User: The target is an Spx/MgsR family RNA polymerase-binding regulatory protein from Cyclobacteriaceae.

Target sequence: MKKLSVFGIKNCNTMKKTFDFLNENNIPYQFIDYKKQAPDVALLEKFLEKVSLESLINKKGTTYKKLNEEDKQKMESENSALNMLSSNSSMIKRPIIEFPNGDLVLGFEPEKILSKVV

Starting nanobody, numbered sequentially along the chain: QVQLVESGGGLVQAGGSLRLSCAASGSLSSFSYVGWYRQAPGKQRELVAVIFKSGPTRYADSVEGRSTISSDNAKNTVYLQLSSLKPEDTAVYYCNALEAPSSGSGELYQYWGQGTQVTVSS

The predicted pose of the binder on its target:
Amino acid sequence: MKKLSVFGIKNCNTMKKTFDFLNENNIPYQFIDYKKQAPDVALLEKFLEKVSLESLINKKGTTYKKLNEEDKQKMESENSALNMLSSNSSMIKRPIIEFPNGDLVLGFEPEKILSKVV
Amino acid sequence: QVQLVESGGGLVQAGGSLRLSCAASGSLSSFSYVGWYRQAPGKQRELVAVIFKSGPTRYADSVEGRSTISSDNAKNTVYLQLSSLKPEDTAVYYCNALEAPSSGSGELYQYWGQGTQVTVSS
Repeated sequence: MKKLSVFGIKNCNTMKKTFDFLNENNIPYQFIDYKKQAPDVALLEKFLEKVSLESLINKKGTTYKKLNEEDKQKMESENSALNMLSSNSSMIKRPIIEFPNGDLVLGFEPEKILSKVV
Repeated sequence: QVQLVESGGGLVQAGGSLRLSCAASGSLSSFSYVGWYRQAPGKQRELVAVIFKSGPTRYADSVEGRSTISSDNAKNTVYLQLSSLKPEDTAVYYCNALEAPSSGSGELYQYWGQGTQVTVSS
């Protein structure tokens, strides 16, 4: 079975849960660490072929919460949001799991993950 | 704590059939899915079949067309019917369940049974 691609930031409880689930269920994956390989706009545009901009944004972290109202408005349009997300990877939803067929699962959703690997 | 208990394993000749049972100590509605895994000697544990709370079933390629997973919610039991058994199906079969997300907890819990041996002789 071809490997999944798991995008995110390594030091995160949700990422640990994701890795633990994949390992416990023997699901092969490669991890793409935003801190080692910054996501460019082209990657984010690829994600937007499958998911909405709103679903791609992590609004719960301190980086998003520290944005002023003008910058929060910029996050509502694709062009300006992608540039901000590319520069601030902590505002990108994590994990993003890309399956060999190009399907995406956003966040730790073990039922959805398992349904796509069998 | 939920407990899963497998039964129905045994020795069977090639071409034969077995029905494995996984009895849960609690309601099946508390799980997002229940699945069967197997581990042959010297191999990693692999998924065999899964039934989701919403109803869909999925099967590994190695058993597709030769297996059926089903549930009996009244008995809190999930079944795996295996047919046309081959020596390659010899393994310990494990029941696995994932707790459905509920009530404010961020933690999802997997449960595993102790396993039941299936041995297919030629």

All structures and binding effects discussed here are computed, and none is measured in a laboratory.

The first variant makes V50M in the binder's CDR2 and E107W in CDR3. The start has no reliable pose, so neither old residue has known contacts. Is the target predicted to be bound more firmly?

Model: No, less firmly. The variant cannot be placed reliably either, so no contacts explain the drop. The start remains the baseline.

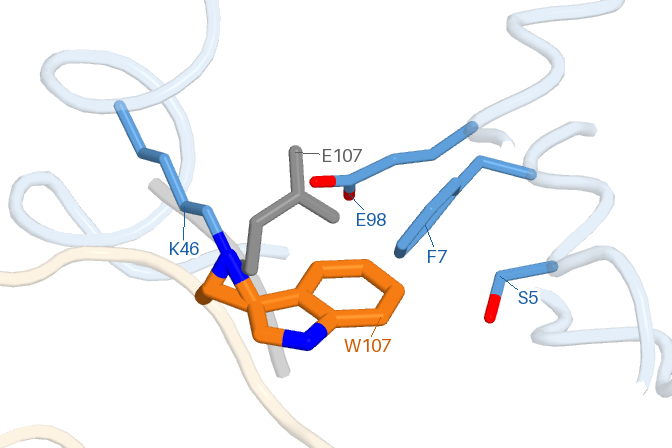
E107W near target Phe7, Lys46 and Glu98, with the old binder laid onto the new pose, the old side chain gray, the new one orange and target residues blue. Here and below, any dashes link polar atoms that lie close in one sampled model; the text counts only contacts that most of the models share.

User: How does V50Y alone, again with no known contacts for the valine, alter recognition of the target?

Model: Predicted recognition worsens. There is still no trustworthy pose to interpret, and Val50 stays.

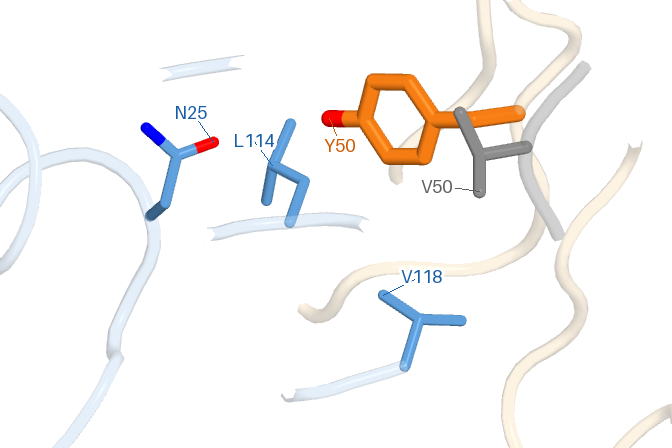
V50Y with target Asn25, Leu114 and Val118.

User: In CDR3, Gly104 and Leu108 have no assignable partners. Are G104N and L108I together expected to enhance or reduce affinity?

Model: They are expected to enhance it, and both enter the baseline. A defined pose appears, with binder Ile108 against target Phe108, while Asn104 makes no lasting contact. That hydrophobic pairing may help seat the loop, but neither substitution can be credited separately.

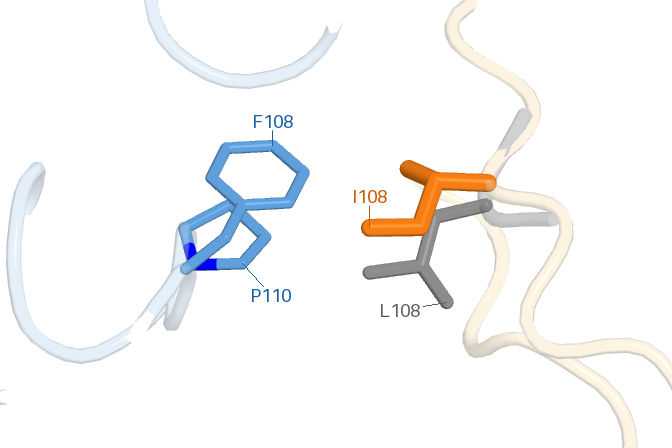
Binder L108I with target Phe108 and Pro110.

User: Binder Phe52 in CDR2 rests against target Glu111 and Ser115, and Leu98 in CDR3 against target Pro110. Would F52P with L98I help or hurt?

Model: They hurt badly in the prediction, so neither is kept. The pose becomes uncertain. Proline removes an aromatic surface and constrains the backbone, while isoleucine moves a branch closer to the main chain; either could spoil the fit.

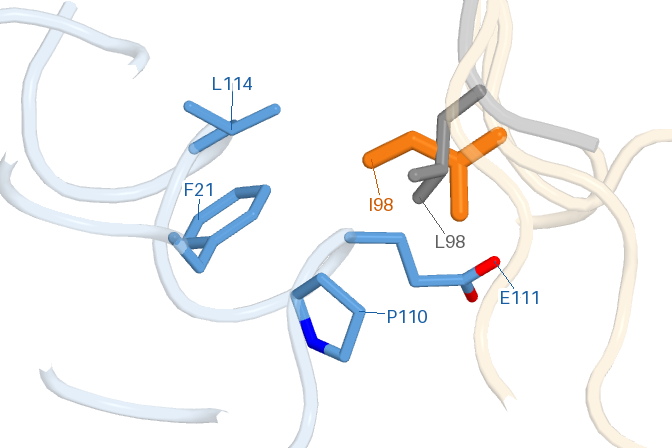
L98I with target Phe21, Pro110, Glu111 and Leu114.

User: Ala100 in CDR3 has no steady partner. I'm curious whether A100R leaves the modelled target more firmly bound than the baseline does.

Model: Yes, far more firmly by prediction, and this becomes the baseline. Arg100 forms salt bridges with target Glu109 and Glu111 and lies against Pro110. Binder Leu98 and Gln110 also gain contact with target Phe21. The long, positive side chain probably anchors the loop on an acidic patch that alanine cannot reach.

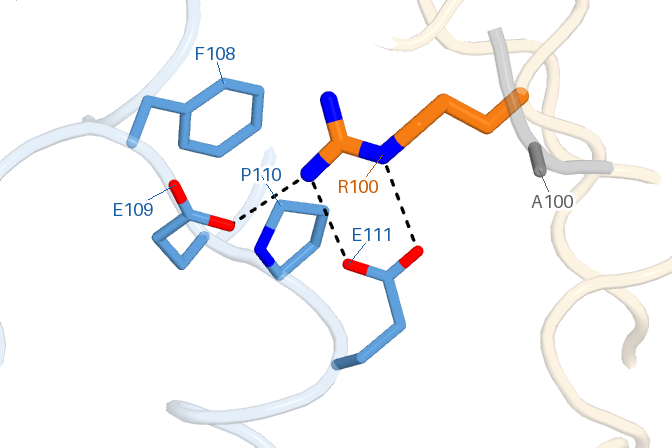
A100R with target Phe108, Glu109, Pro110 and Glu111.

User: Tyr59 in CDR2 only grazes target Val118. What does Y59S do to recognition?

Model: Predicted recognition is essentially unchanged. Serine grazes the same valine, and binder Phe52 loses contact with target Leu114. The tyrosine ring seems to contribute little, though the baseline keeps it.

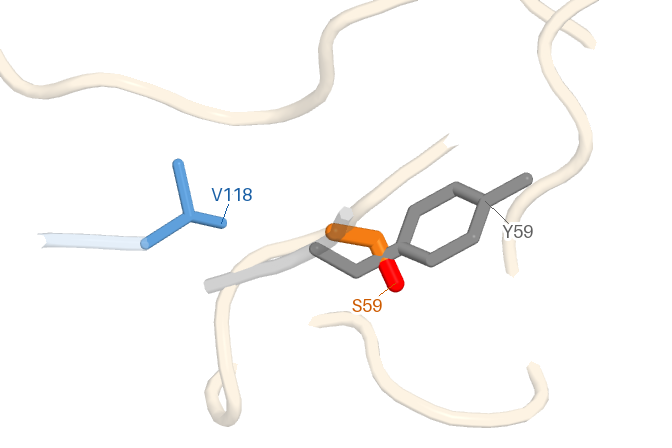
Y59S with target Val118.

User: Binder Arg100 pairs with the two target glutamates. Gln110, also in CDR3, lies against target Phe21 and Glu24 and hydrogen-bonds to Glu24 and Asn25. Should R100N with Q110T enhance or reduce affinity?

Model: The pair is expected to reduce it greatly and is dropped. No dependable pose remains. Asparagine lacks the charge for salt bridges, and threonine may be too short for glutamine's hydrogen bonds, so both could contribute.

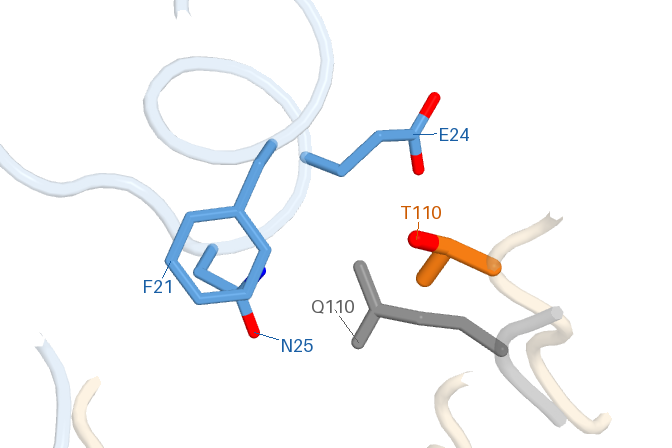
Q110T with target Phe21, Glu24 and Asn25.

User: Arg58 in CDR2 leans on target Val118, while binder Arg100 holds the acidic patch. Would R58Q with R100K help or hurt?

Model: They are predicted to hurt a great deal, and both arginines stay. Gln58 touches target Ser115 and Val118, but Lys100 has no stable contact, and binder Tyr33 loses target Glu111. Positive charge alone appears insufficient at position 100, perhaps because arginine reaches farther and offers more hydrogen bonds. R58Q may share the blame.

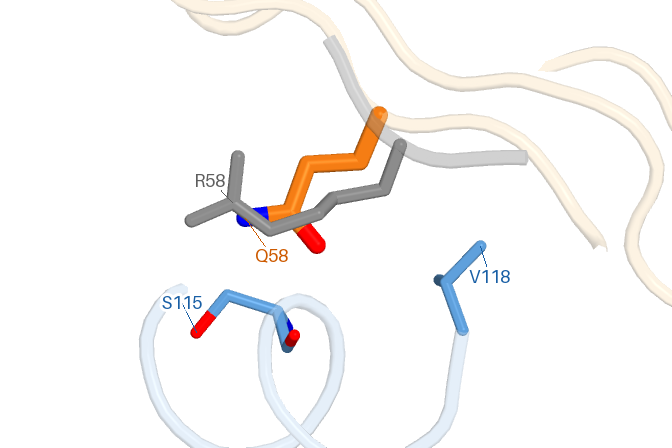
R58Q with target Ser115 and Val118.

User: R58Y with R100W puts aromatic rings at those same sites, beside target Val118 and the glutamates. Is the target held more firmly?

Model: No, far less firmly in the model, so the baseline stands. The binder has no clear placement. Tryptophan cannot replace the salt bridges, a plausible cause, although its effect is entangled with the tyrosine's.

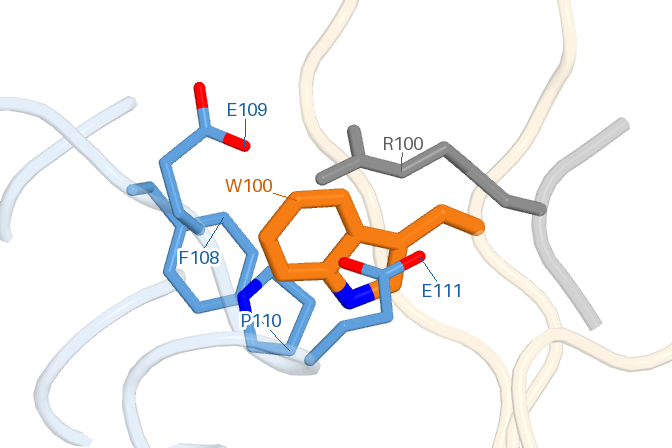
R100W laid onto the earlier design's pose, with target Glu109, Pro110 and Glu111.

User: Binder Leu98 now sits against target Phe21 and Pro110. How does L98I by itself alter recognition?

Model: Computed recognition worsens sharply, and Leu98 stays. This substitution alone is enough to leave the pose unresolved. The two side chains share size and hydrophobic character, so shape probably matters: isoleucine's earlier branch may crowd its neighbours or miss the target surface.

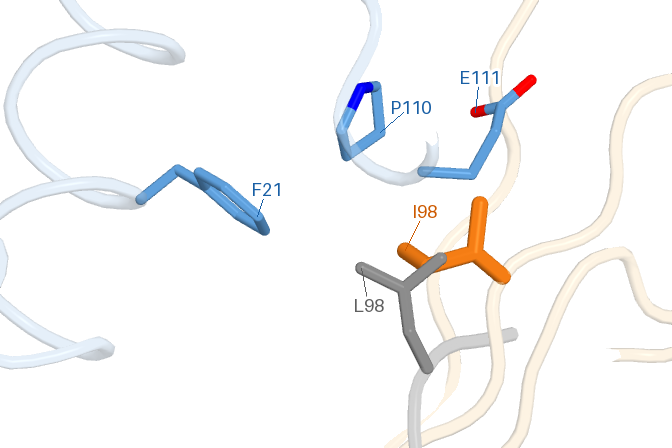
L98I with target Phe21, Pro110 and Glu111.

User: Take binder Arg58, on target Val118, and binder Leu98, on target Phe21 and Pro110. Is R58K with L98F expected to be affinity-enhancing or affinity-reducing?

Model: It is expected to be reducing and is not carried forward. Lys58 touches target Ser115 and Val118 and hydrogen-bonds to their backbone, while Phe98 keeps leucine's partners and adds target Phe108. Binder Tyr33 and Ile108 gain target Pro110, and binder Tyr37 gains target Asn25.

However, binder Leu47 loses target Leu114, and binder Gln110 no longer lies against target Phe21 and Glu24. The interface may be trading valuable packing for less useful contacts.

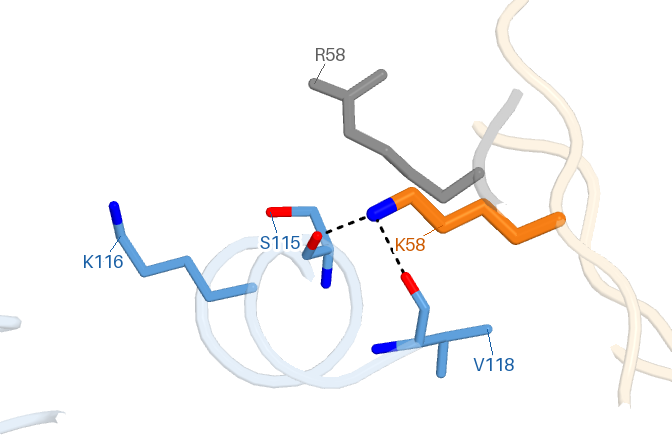
R58K with target Ser115, Lys116 and Val118.

User: Tyr33 in CDR1 meets target Glu111 and Leu114, and binder Tyr59 brushes target Val118. Would Y33R with Y59T help or hurt?

Model: They hurt severely in the model and are discarded. No convincing pose emerges. Since position 59 tolerates serine, Y33R is the likelier cause. Despite the nearby glutamate, arginine may be a poor replacement for a ring lying against leucine.

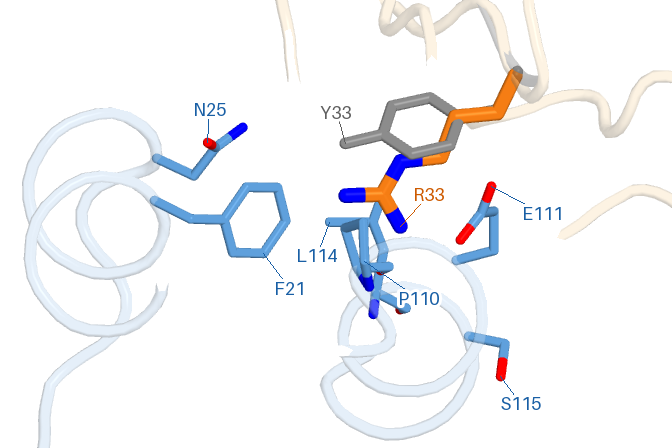
Y33R laid onto the earlier design's pose, with target Pro110, Glu111 and Leu114.

User: Asn96 in CDR3 makes only glancing contact with target Asn25. I'd like to know whether N96Y gives a firmer hold than the baseline.

Model: No, the predicted hold is far weaker, and Asn96 stays. The binder loses its defined placement. So faint a contact does not explain this, though there may be no room for a bulky ring.

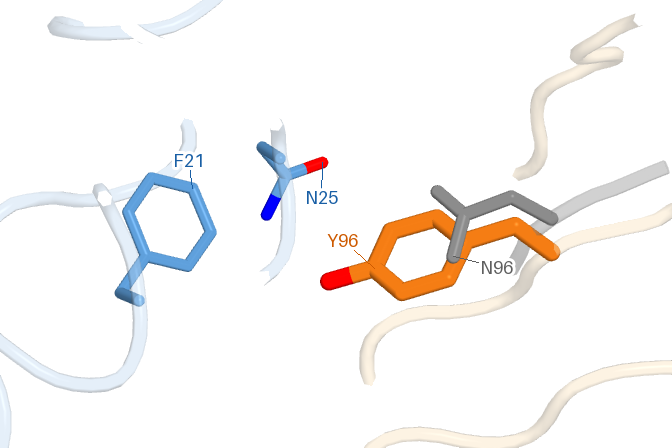
N96Y with target Phe21 and Asn25.

User: Binder Val50 and Phe52 both touch target Leu114, and Phe52 also meets target Glu111 and Ser115. How do V50T and F52T together change recognition?

Model: Modelled recognition becomes much worse, so neither is adopted. The pose is no longer credible. One threonine puts a hydroxyl where a methyl was and the other removes a ring, which probably strips the target leucine of its hydrophobic cover.

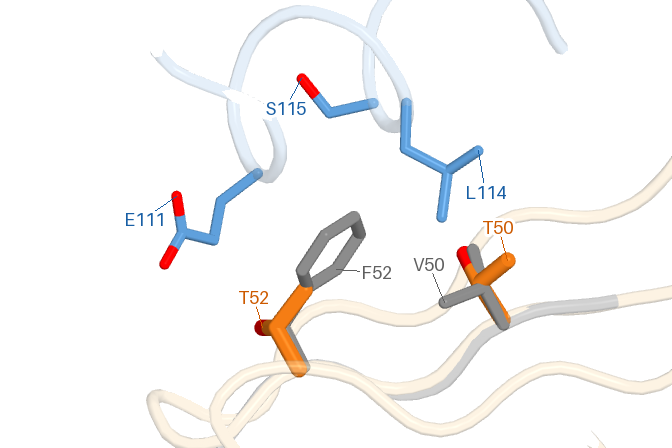
F52T and V50T laid onto the earlier design's pose, with target Glu111, Leu114 and Ser115.

User: Gly106 in CDR3 skims target Lys17 and Phe108, and binder Gln110 engages target Phe21, Glu24 and Asn25. Would G106S with Q110D enhance or reduce affinity?

Model: A large reduction is expected, leaving the baseline as it is. With no reliable pose, the cause is uncertain. Aspartate is shorter than glutamine and could repel target Glu24, while serine might restrict a turn that glycine allows.

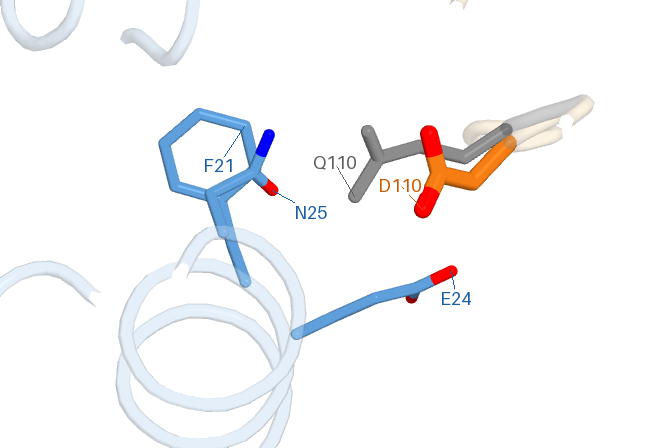
Q110D laid onto the earlier design's pose, with target Phe21, Glu24 and Asn25.

User: Ser105 in CDR3 hydrogen-bonds through its backbone to target Lys17. Would S105A help or hurt?

Model: Neither, really, according to the prediction. Alanine makes the same backbone bond, which suggests that the hydroxyl is dispensable. The baseline retains serine.

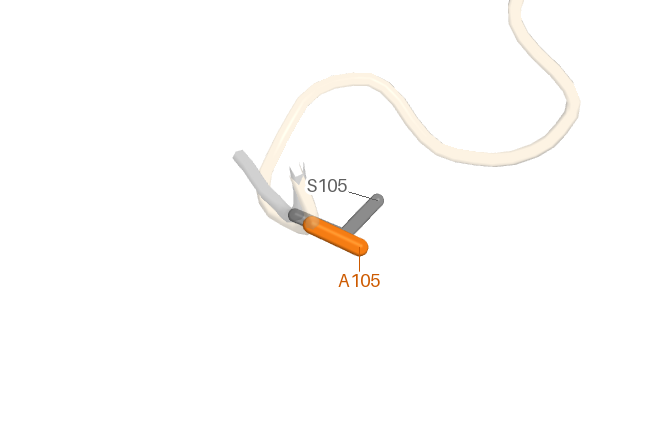
S105A, with no target residue close enough to draw.

User: In CDR3, Glu107 only just reaches target Lys17, and Tyr109 has no regular partner. Do E107D and Y109V leave the target more firmly bound?

Model: Yes, more firmly in the prediction, and both join the baseline. Asp107 forms a salt bridge with target Lys17, Val109 makes no steady contact, and binder Tyr37 gains target Asn25. The shorter acid may position its charge better, though an indirect benefit from valine is also possible.

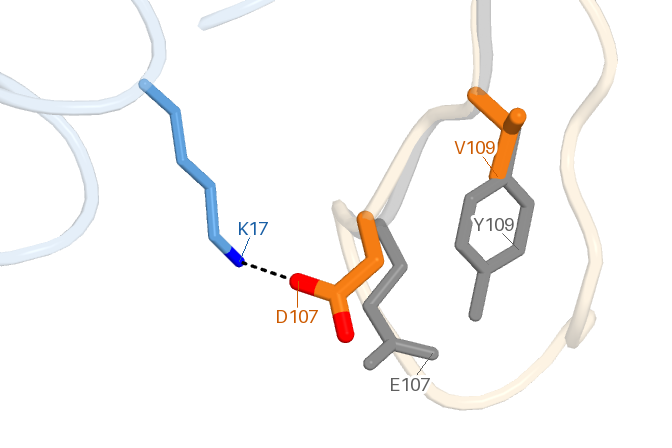
E107D and Y109V with target Lys17.

User: Binder Ile108 nestles against target Phe21 and Phe108, and binder Gln110 touches target Phe21 and bonds to Glu24 and Asn25. How does I108F with Q110H alter recognition?

Model: Predicted recognition worsens greatly, and neither is kept. The pose becomes indeterminate. Phenylalanine may be too bulky beside the target's two rings, and histidine may fail to reproduce glutamine's hydrogen bonds.

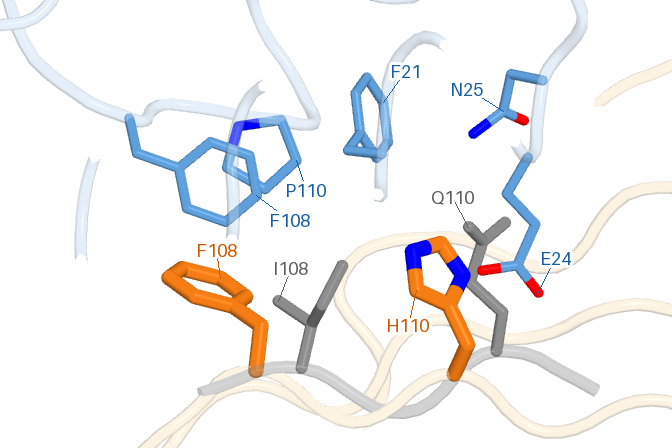
Binder Q110H and I108F with target Phe21, Glu24, Asn25 and Phe108.

User: Which design comes out best overall?

Model: The one carrying A100R, G104N, E107D, L108I and Y109V, all in CDR3. It has a well-defined modelled interface and is predicted to bind far better than the start.

Final sequence: QVQLVESGGGLVQAGGSLRLSCAASGSLSSFSYVGWYRQAPGKQRELVAVIFKSGPTRYADSVEGRSTISSDNAKNTVYLQLSSLKPEDTAVYYCNALERPSSNSGDIVQYWGQGTQVTVSS

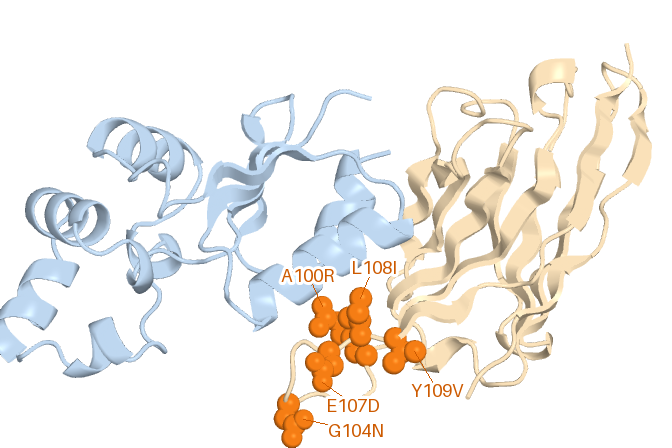
The whole final complex, with the target pale blue, the binder pale orange and side chains that differ from the start as orange spheres.

User: What does this target want from a binder?

Model: The predictions favor closely fitted nonpolar contacts flanked by matching charges. Binder Leu98 and Ile108 share target Phe21 and reach target Pro110 and Phe108, respectively. Binder Tyr33, Leu47 and Val50 cover target Leu114, with the ring of binder Phe52 alongside on target Glu111 and Ser115.

Arginine at binder position 100 is the clearest single gain, and in the final model it bridges to target Glu111 and lies on Pro110. Binder Asp107 pairs with target Lys17, and binder Arg58 bonds to the backbone of target Ser115. Target Glu24 and Asn25 form hydrogen bonds with binder Gln110, supported by framework Trp112 and Tyr37.

The predictions argue directly against isoleucine at binder position 98 and tyrosine at 96. Less directly, through paired substitutions, they disfavor replacing Arg100, even with lysine, changing Gln110, or giving up the nonpolar surfaces at 33, 50 and 52. Serine at 59 and alanine at 105 are tolerated but bring no predicted gain.